# Fitting an antibody to a mixed greasy and charged surface

The site on this phage tail assembly protein from Rhodomicrobium poses a mixed chemical problem. Its helices place leucine and isoleucine next to glutamates, while its C-terminal tail is rich in lysine and arginine. A binder has to cover nonpolar surface without stripping water from charges that it cannot pair.

Target sequence: MAAPAKETIYKLLVPVTFEGSERTEIKLRRVKARDIRDLEREDAGSAQTFFLISRLSGWPPEGVEEMDAADIEGVATIIEGFIGKKRPRR

Starting antibody Fv: VH: EVKLVESGGGLVKPGGSLKLSCAASGFKFFSPGMSWIRQTPEKRLEWVATIITSNDDTYYPDSVKGRFTISKDNARNTLYLQMSSLRSGDTALYYCTRSEGIFYIILVWGQGTTVTVSS VL: DVLMTQTPLSLPVSLGDQASISCRSSQSLLLSFGIQGLEWYLQKPGQSPKLLIYKASRRLSGVPDRFSGSGSGTDFTLKISRVEAEDLGVYYCFQNLEFPLTFGSGTKLEIK

The two are predicted to dock like this:
């Protein structure tokens, strides 16, 4: 089995433009303990999700706020895998 | 502000069917899933069904699998629970719920709709 | 399936008392980075359940600091430092880690 990649690339369904540049993908580094420590300063729910996406991608909050809802879900699923949460079989 | 309003509860005989609805309003936040949770007459809370918002995957406990179907209509912003082969043990107050964020915390509960299964 | 065992089932108190409620899971609720898949809900009379604490110890915004959650792995505690009338109702622990999602049986906090 190959070692886990340092970054995961997610292809956006809906491109996002910020800072004058169109983005068609988002790269996510793996979660570190400091990310979870800092997350606890954010309100529960969506704010924590947006914080993690911004932190792991390097995107500014403005960019994350423009993402399509389906792309937020896709990225959130990747992040769930980083913290060990798994969906059970049907 | 997110609100959930359940309807469609009632009295039904064993073996019968019933379809619950949950009208959602005020969705402004990422929600990874919606669920039905029921409260028995003994005040126990039991998870009944979950649908994942992005891909419509569904999950059920063994106690209702094959008898209940969760579904949604995005255009009407409505969640459904189709119940069939109802038993006395299905008598409960049925809540519609909405989870938020990557921890799937339940931030929104409706007021519930009562289902009574009785001969 | 993850079994959630709450004790006591009924907790009579006087206003101003400290209250302590235990929840024990049949499997560890520990995720990566020390995250715990354990939540506490309060259902006041005539109301729907409402979240108080998530990740075992994190209070939801607006929850008074007299509520505190603690514990790790399989053993969890909710404490109320000084019970007020608005705190009366049924408390449920809940694991949101694995399907089927499961609640504890509830602890009714009531006046002696």
């Amino acid at each position: 089995m190959a070692a886990p990649a340092k970054e995961t690339i997610y292809k956006l369904l809906v491109p996002v433009t910020f800072e004058g540049s169109e983005r068609t993908e988002i790269k996510l580094r793996r979660v570190k303990a400091r990310d979870i420590r800092d997350l606890e300063r954010e309100d529960a729910g969506s704010a924590q999700t947006f914080f993690l996406i911004s932190r792991l991608s390097g995107w500014p909050p403005e960019g994350v706020e423009e993402m399509d809802a389906a792309d937020i879900e896709g990225v959130a699923t990747i992040i769930e895998g980083f913290i060990g949460k798994k969906r059970p079989r049907r | 502000e997110v609100k959930l309003v359940e309807s469609g509860g009632g009295l039904v005989k064993p073996g019968g069917s019933l379809k619950l609805s949950c009208a959602a309003s005020g969705f402004k936040f990422f929600s990874p899933g919606m669920s039905w949770i029921r409260q028995t007459p003994e005040k126990r809370l039991e998870w009944v069904a979950t649908i994942i918002t992005s891909n419509d995957d569904t999950y059920y406990p063994d106690s209702v699998k094959g008898r209940f179907t969760i579904s949604k209509d995005n255009a009407r912003n409505t969640l459904y629970l189709q119940m069939s082969s109802l038993r006395s043990g299905d008598t409960a107050l049925y809540y519609c719920t909405r989870s938020e964020g990557i921890f799937y915390i339940i931030l929104v509960w409706g007021q519930g709709t009562t289902v009574t299964v009785s001969s | 399936d993850v079994l959630m065992t709450q004790t006591p089932l009924s907790l009579p108190v006087s206003l101003g008392d400290q209250a302590s409620i235990s929840c024990r899971s049949s499997q560890s609720l520990l995720l990566s980075f020390g995250i715990q898949g354990l939540e506490w809900y309060l259902q006041k009379p005539g109301q729907s359940p409402k979240l108080l604490i998530y990740k075992a110890s994190r209070r939801l915004s607006g929850v008074p600091d007299r509520f505190s959650g603690s514990g790790s792995g399989t053993d969890f505690t909710l404490k109320i430092s000084r019970v007020e009338a608005e705190d009366l109702g049924v408390y449920y622990c809940f694991q949101n880690l694995e399907f089927p999602l499961t609640f504890g049986s509830g602890t009714k906090l009531e006046i002696k």

All structures and shifts in binding described here come from computation, not experiment. Numbering is sequential along each chain, with no antibody scheme applied. Binder residues are marked heavy or light, and all others belong to the target. Each variant is compared with its parent, the best design so far.

## 1. Heavy T58V + heavy F103Q

Heavy T58V + heavy F103Q is predicted to destabilize the complex greatly. In the parent, heavy Phe103 in CDR-H3 rests against target Leu39 and Ile83, while heavy Thr58 only grazes Arg90. The variant cannot be placed reliably, so its contacts are unknown. A polar amide is plausibly a poor substitute for a ring on this greasy patch, although the changes are not separated.

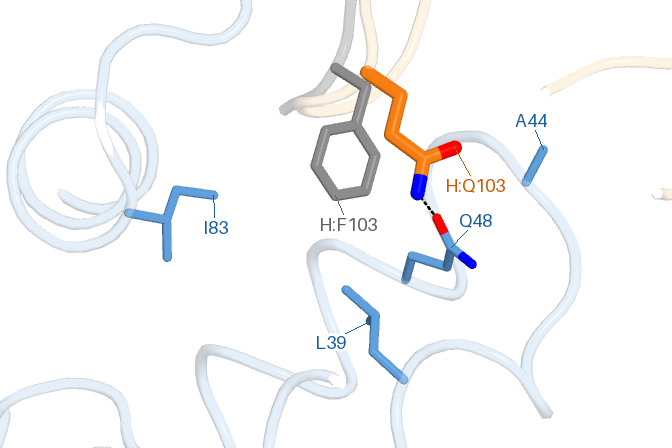
Heavy F103Q near target Leu39, Ala44, Gln48 and Ile83, with the old side chain gray, the new one orange and target residues blue. Here and below, any dashes link polar atoms that lie close in one sampled model; the text counts only contacts that most of the models share.

## 2. Heavy F29L + light Y54V

With heavy F29L + light Y54V, predicted affinity falls. In the parent, heavy Phe29 lies against target Ser46, and the framework residue light Tyr54 touches Ala44 and hydrogen-bonds to Gln48. Valine lacks both the reach and the hydroxyl for that bond, a possible cause that stays uncertain without a dependable model.

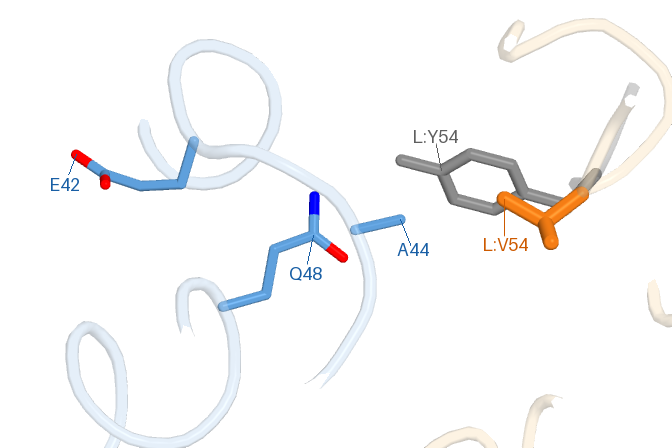
Light Y54V beside target Glu42, Ala44 and Gln48.

## 3. Heavy F103M + heavy L107F + light Y54F + light R58A

These changes are predicted to weaken binding sharply. Light Tyr54 loses the hydroxyl suited to bonding target Gln48, and light Arg58 loses the side chain that reaches the Glu40 backbone. Flexible methionine replaces the heavy Phe103 ring, and heavy Leu107, at the fringe of Ala44 and Gly45, grows bulkier. No trustworthy structure emerges to apportion the damage.

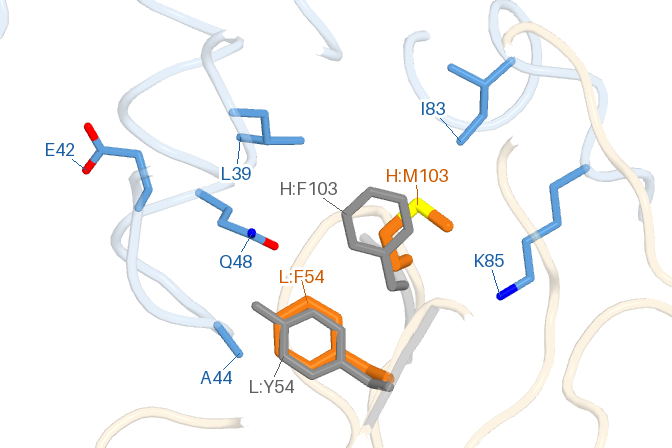
Heavy F103M and light Y54F among target Leu39, Ala44, Gln48 and Ile83.

## 4. Heavy E100L + heavy F103S + heavy I105R + light N96D

This variant is computed to be strongly unfavorable. Its binding geometry is unresolved, but serine is probably too small and polar to cover target Leu39 and Ile83. Charges also arrive where heavy Ile105 meets Ala44 and where light Asn96 makes a backbone hydrogen bond to Lys85. Heavy Glu100 only brushes Gly45 and Ser46 in the parent.

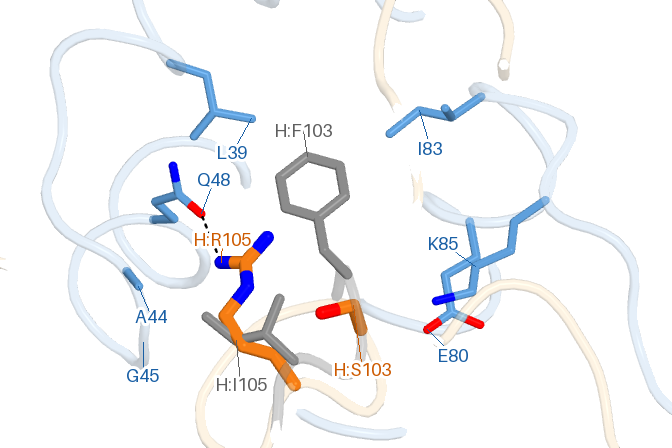
Heavy F103S and heavy I105R near target Leu39, Ala44, Gly45 and Ile83.

## 5. Heavy P32L + heavy F103S + light S32T + light F33A

Predicted affinity decreases with this set. In the parent's CDR-L1, light Phe33 spreads over target Val31, Lys32, Ala33, Ile36 and Ile83, and light Ser32 bonds to the Ile83 backbone. Heavy Pro32 has no lasting contact. The variant yields no reliable arrangement, but removing both phenylalanines around Ile83 likely uncovers nonpolar surface.

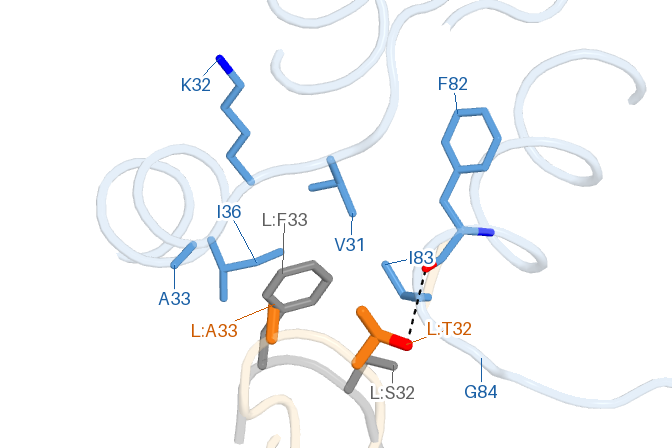
Light F33A and light S32T beside target Val31, Lys32, Ala33, Ile36 and Ile83.

## 6. Heavy E100D + light I35L

Heavy E100D + light I35L leaves predicted affinity about level. The shorter heavy Asp100 settles against target Gly45 and hydrogen-bonds to the backbone and side chain of Ser46. Light Leu35 keeps the isoleucine's contact with Ile36 but loses Ile83. Gain and loss may cancel, and neither change is kept.

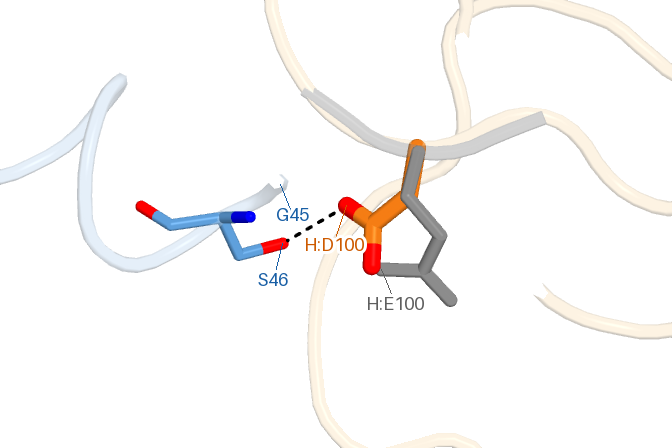
Heavy E100D next to target Gly45 and Ser46.

## 7. Heavy P32K + heavy N55Y

Heavy P32K + heavy N55Y is computed to be roughly neutral. Heavy Lys32 only skims target Glu73, forming no salt bridge. Heavy Tyr55 exchanges a faint contact with Arg87 for packing and a hydrogen bond at Thr77, while heavy Phe29 slips off Ser46. An exposed hydrogen bond competes with water, which may limit its worth. The parent stays.

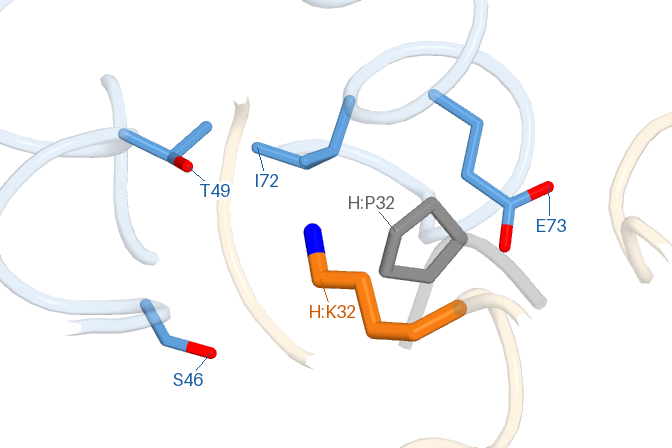
Heavy P32K with target Ser46, Thr49, Ile72 and Glu73.

## 8. Heavy F30Y + heavy N55D + heavy F103M + light F33M

Together these changes are predicted to destabilize the complex. In the parent, heavy Phe30 lies on target Ile72, Glu73 and Ala76, and heavy Asn55 hardly reaches Arg87. The new contacts cannot be assigned with confidence. Tyrosine preserves a ring, whereas the methionines remove both rings flanking Ile83, making them the likelier cause.

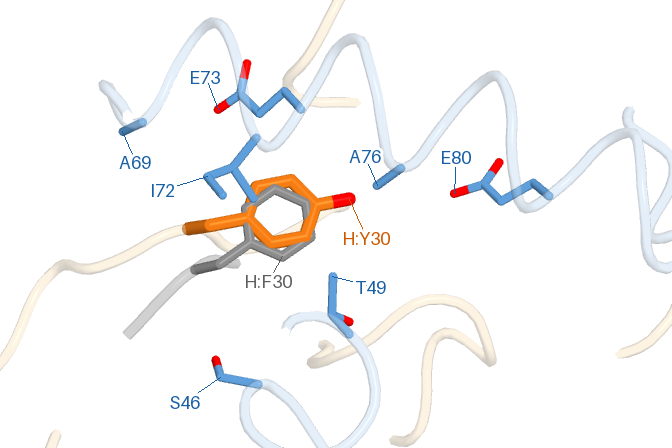
Heavy F30Y near target Ser46, Ile72, Glu73, Ala76 and Glu80.

## 9. Heavy Y59K + light L31A

Predicted binding is essentially unchanged by heavy Y59K + light L31A. Heavy Lys59 gives up the tyrosine's packing against target Pro88 and Arg90, and light Ala31 loses marginal contact with Ile83, Gly84 and Lys85. Light Asn96 moves its backbone hydrogen bond from Lys85 to Arg87, so the tail may adjust to absorb the losses. Neither change is retained.

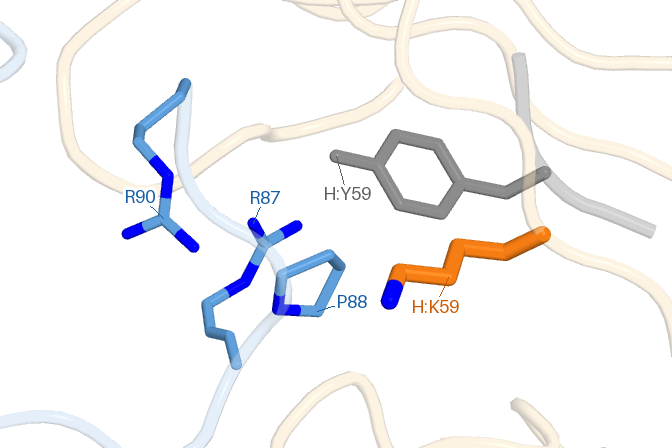
Heavy Y59K beside target Arg87, Pro88 and Arg90.

## 10. Heavy G33A + light L31M

With heavy G33A + light L31M, predicted affinity holds about steady. Light Met31 packs against target Ile83 and Lys85, which leucine only grazes, while heavy position 33 remains out of steady contact. The added packing brings no evident benefit, and the starting design is still the parent.

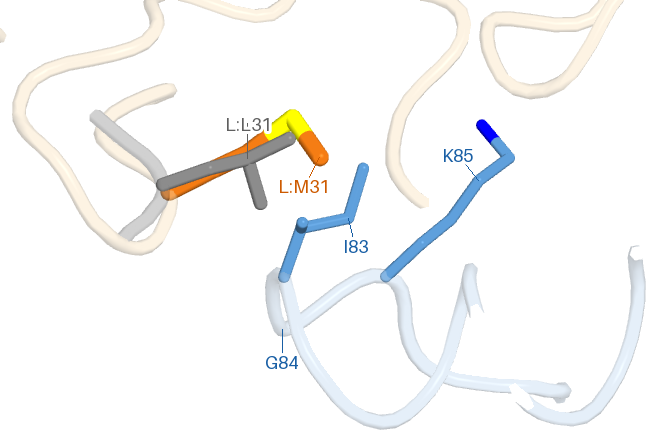
Light L31M alongside target Ile83, Gly84 and Lys85.

## 11. Heavy Y104W + light S32N

Heavy Y104W + light S32N is predicted to strengthen binding. Heavy Trp104 keeps the tyrosine's hydrogen bond to target Glu80 and its packing on Glu80 and Lys85, but now lies against Arg87 instead of bonding to it. Light Asn32 bonds to the backbones of both Phe82 and Ile83, where serine engages only Ile83. Salt bridges also appear from heavy Asp57 to Arg90 and from light Lys55 to Glu40.

A broad indole plausibly suits the long tail side chains, and an amide the exposed backbone at the helix end. Neither can be credited alone, and both enter the new parent.

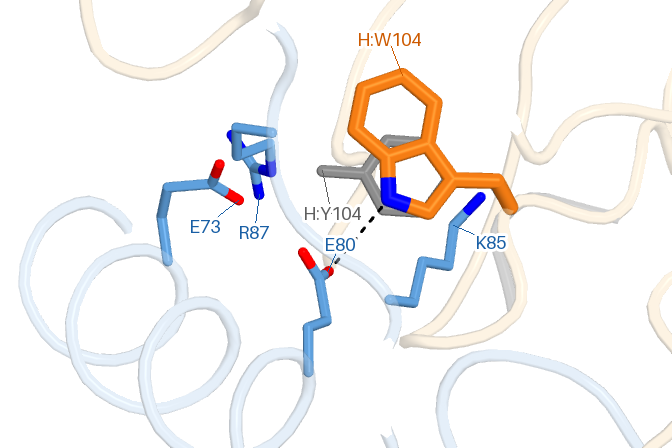
Heavy Y104W among target Glu73, Glu80, Lys85 and Arg87.

## 12. Heavy S54H + light N32I

Heavy S54H + light N32I is computed to be unfavorable. Heavy His54 keeps the serine's contact with target Glu73 and adds a hydrogen bond to Thr77. Light Ile32 still touches Ile83 but forfeits the backbone bonds, and light Phe33 and light Ile35 both lose Ile83. This suggests that light Asn32 helps hold CDR-L1 against the helix. The parent stands.

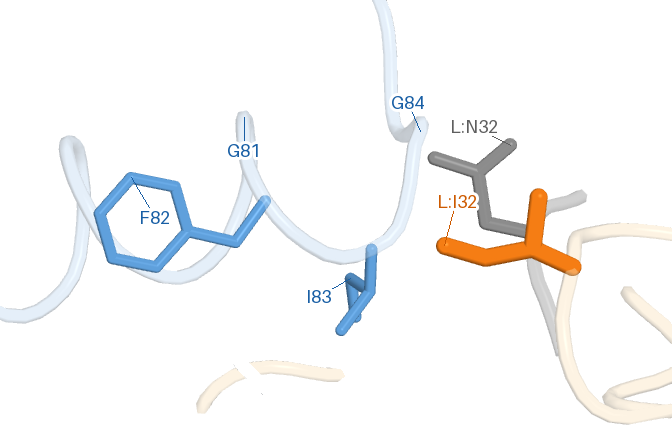
Light N32I beside target Gly81, Phe82, Ile83 and Gly84.

## 13. Heavy F30Y + heavy N55D + light L31M + light R58S

This combination makes little difference to predicted affinity. Heavy Tyr30 gains a hydrogen bond to target Glu80 but loses Thr49, heavy Asp55 pairs with Arg87, and light Met31 meets Ile83 and Lys85. Light Ser58 turns a salt bridge with Glu40 into a hydrogen bond. Heavy Tyr59 and heavy Trp104 lose packing on Arg90 and Arg87 respectively, perhaps offsetting the gains. The variant is set aside.

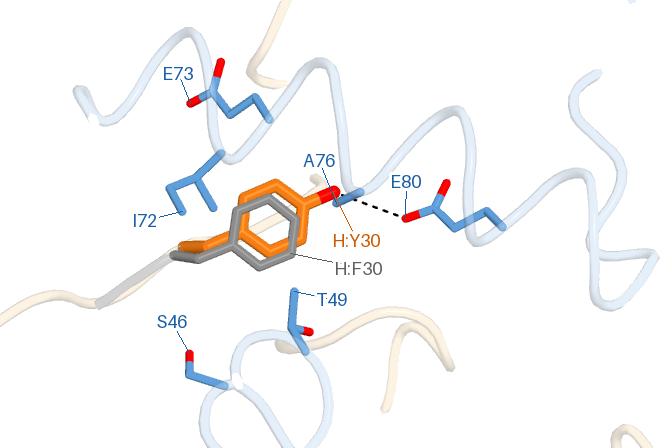
Heavy F30Y with target Thr49, Ile72, Glu73, Ala76 and Glu80.

## 14. Heavy Y59Q + heavy L107Y + light L31F + light N32G

Predicted affinity falls for this variant. Heavy Gln59 still touches target Pro88 but loses the bond to its backbone and the packing on Arg90. Light Gly32 retains only the backbone bond with Ile83, and light Ile35 again loses that residue. Heavy Tyr107 finds no steady partner, and the heavy Asp57 salt bridge breaks. Closer packing of light Phe31 along Ile83, Gly84 and Lys85 apparently cannot compensate, so the parent remains.

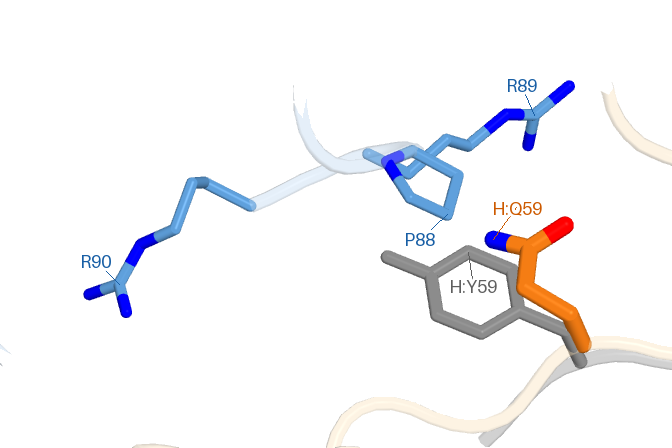
Heavy Y59Q next to target Pro88, Arg89 and Arg90.

## 15. Heavy F29G + heavy F30Y

Heavy F29G + heavy F30Y is predicted to stabilize the complex. In CDR-H1, heavy Tyr30 preserves the phenylalanine's contacts, including target Thr49, and adds hydrogen bonds to Glu80 and Arg87. Heavy Gly29 largely vacates Ser46, and heavy Glu100 now packs and hydrogen-bonds there.

The earlier variants containing heavy F30Y bring no predicted gain, so context seems to matter. Glycine may give the loop room to seat the tyrosine. Both changes carry forward.

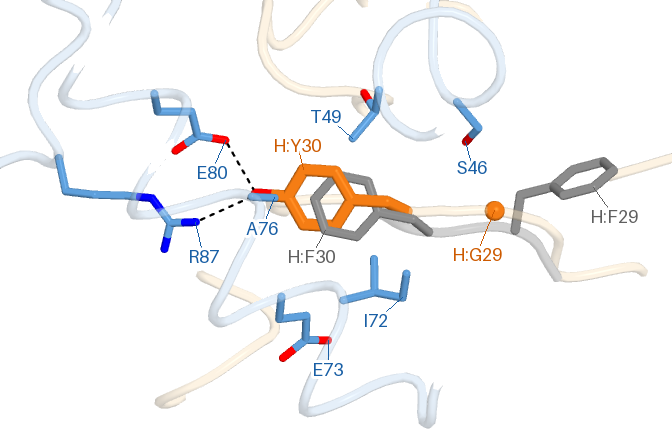
Heavy F30Y and heavy F29G near target Ser46, Thr49, Glu73, Glu80 and Arg87.

## 16. Heavy G33A + heavy I105L + light R58S + light F99Y

Predicted affinity rises with these changes. Heavy Leu105 sits more loosely at target Ala44, light Ser58 replaces the Glu40 salt bridge with a hydrogen bond, and light Tyr99 stays on Pro88. Heavy Ala33 has no stable contact. These local differences do not explain the gain. It may be indirect, since heavy Ile52 and heavy Trp104 now reach Pro88, and heavy Tyr59 reaches Arg89. All the changes are kept.

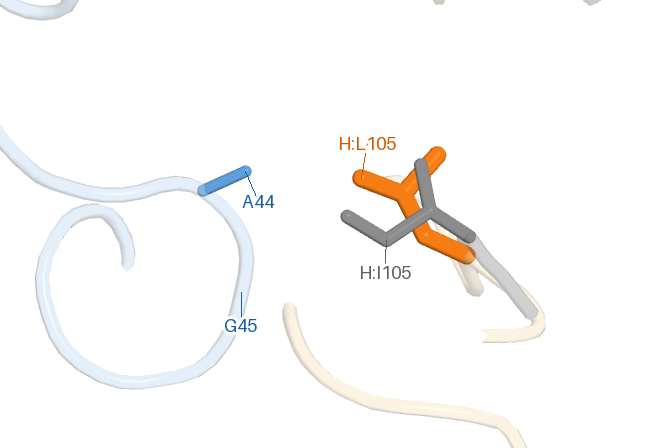
Heavy I105L beside target Ala44 and Gly45.

## The resulting design

Variant 16 is the best overall, with a confidently modelled interface and much stronger predicted binding than the start. It carries heavy F29G + F30Y + G33A + Y104W + I105L and light S32N + R58S + F99Y.

Final sequence: VH: EVKLVESGGGLVKPGGSLKLSCAASGFKGYSPAMSWIRQTPEKRLEWVATIITSNDDTYYPDSVKGRFTISKDNARNTLYLQMSSLRSGDTALYYCTRSEGIFWLILVWGQGTTVTVSS VL: DVLMTQTPLSLPVSLGDQASISCRSSQSLLLNFGIQGLEWYLQKPGQSPKLLIYKASSRLSGVPDRFSGSGSGTDFTLKISRVEAEDLGVYYCFQNLEYPLTFGSGTKLEIK

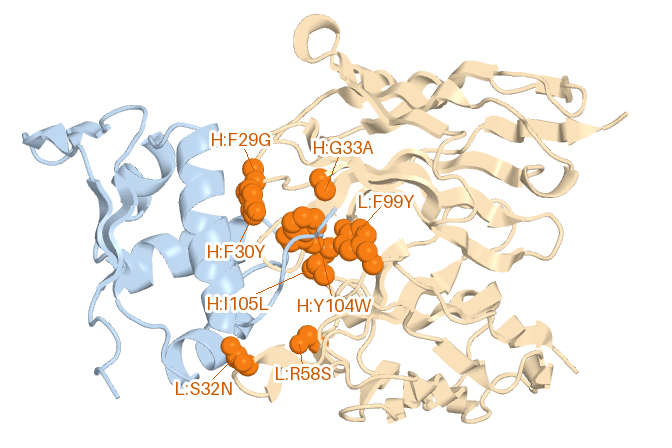
The final complex, with the target pale blue, the binder pale orange and side chains that differ from the start as orange spheres.

## What this target wants

The predictions favor nonpolar cover over target Ile36, Leu39 and Ile83, supplied by heavy Phe103, light Phe33 and light Ile35. Nearby, they favor a small polar residue, light Asn32, that can bond to the backbone of Phe82 and Ile83.

Around target Glu80 and Arg87, they favor aromatic side chains that also donate hydrogen bonds: heavy Trp104, and heavy Tyr30 accompanied by heavy Gly29. Heavy Ile102 adds aliphatic packing between Thr49 and Ala76, and heavy Ile52, heavy Tyr59 and light Tyr99 gather around Pro88. Polar partners complete the modelled rim, with heavy Glu100 at Ser46, light Tyr54 at Gln48 and light Lys55 at Glu40.

The predictions argue against replacing heavy Phe103, light Phe33 or light Tyr54, and against isoleucine or glycine at light position 32. Every such variant is computed to be unfavorable, though always alongside other changes. Extra contacts from heavy position 55 or light position 31 bring no net predicted gain in the combinations tried, and should not come at the expense of the central packing and backbone bonds.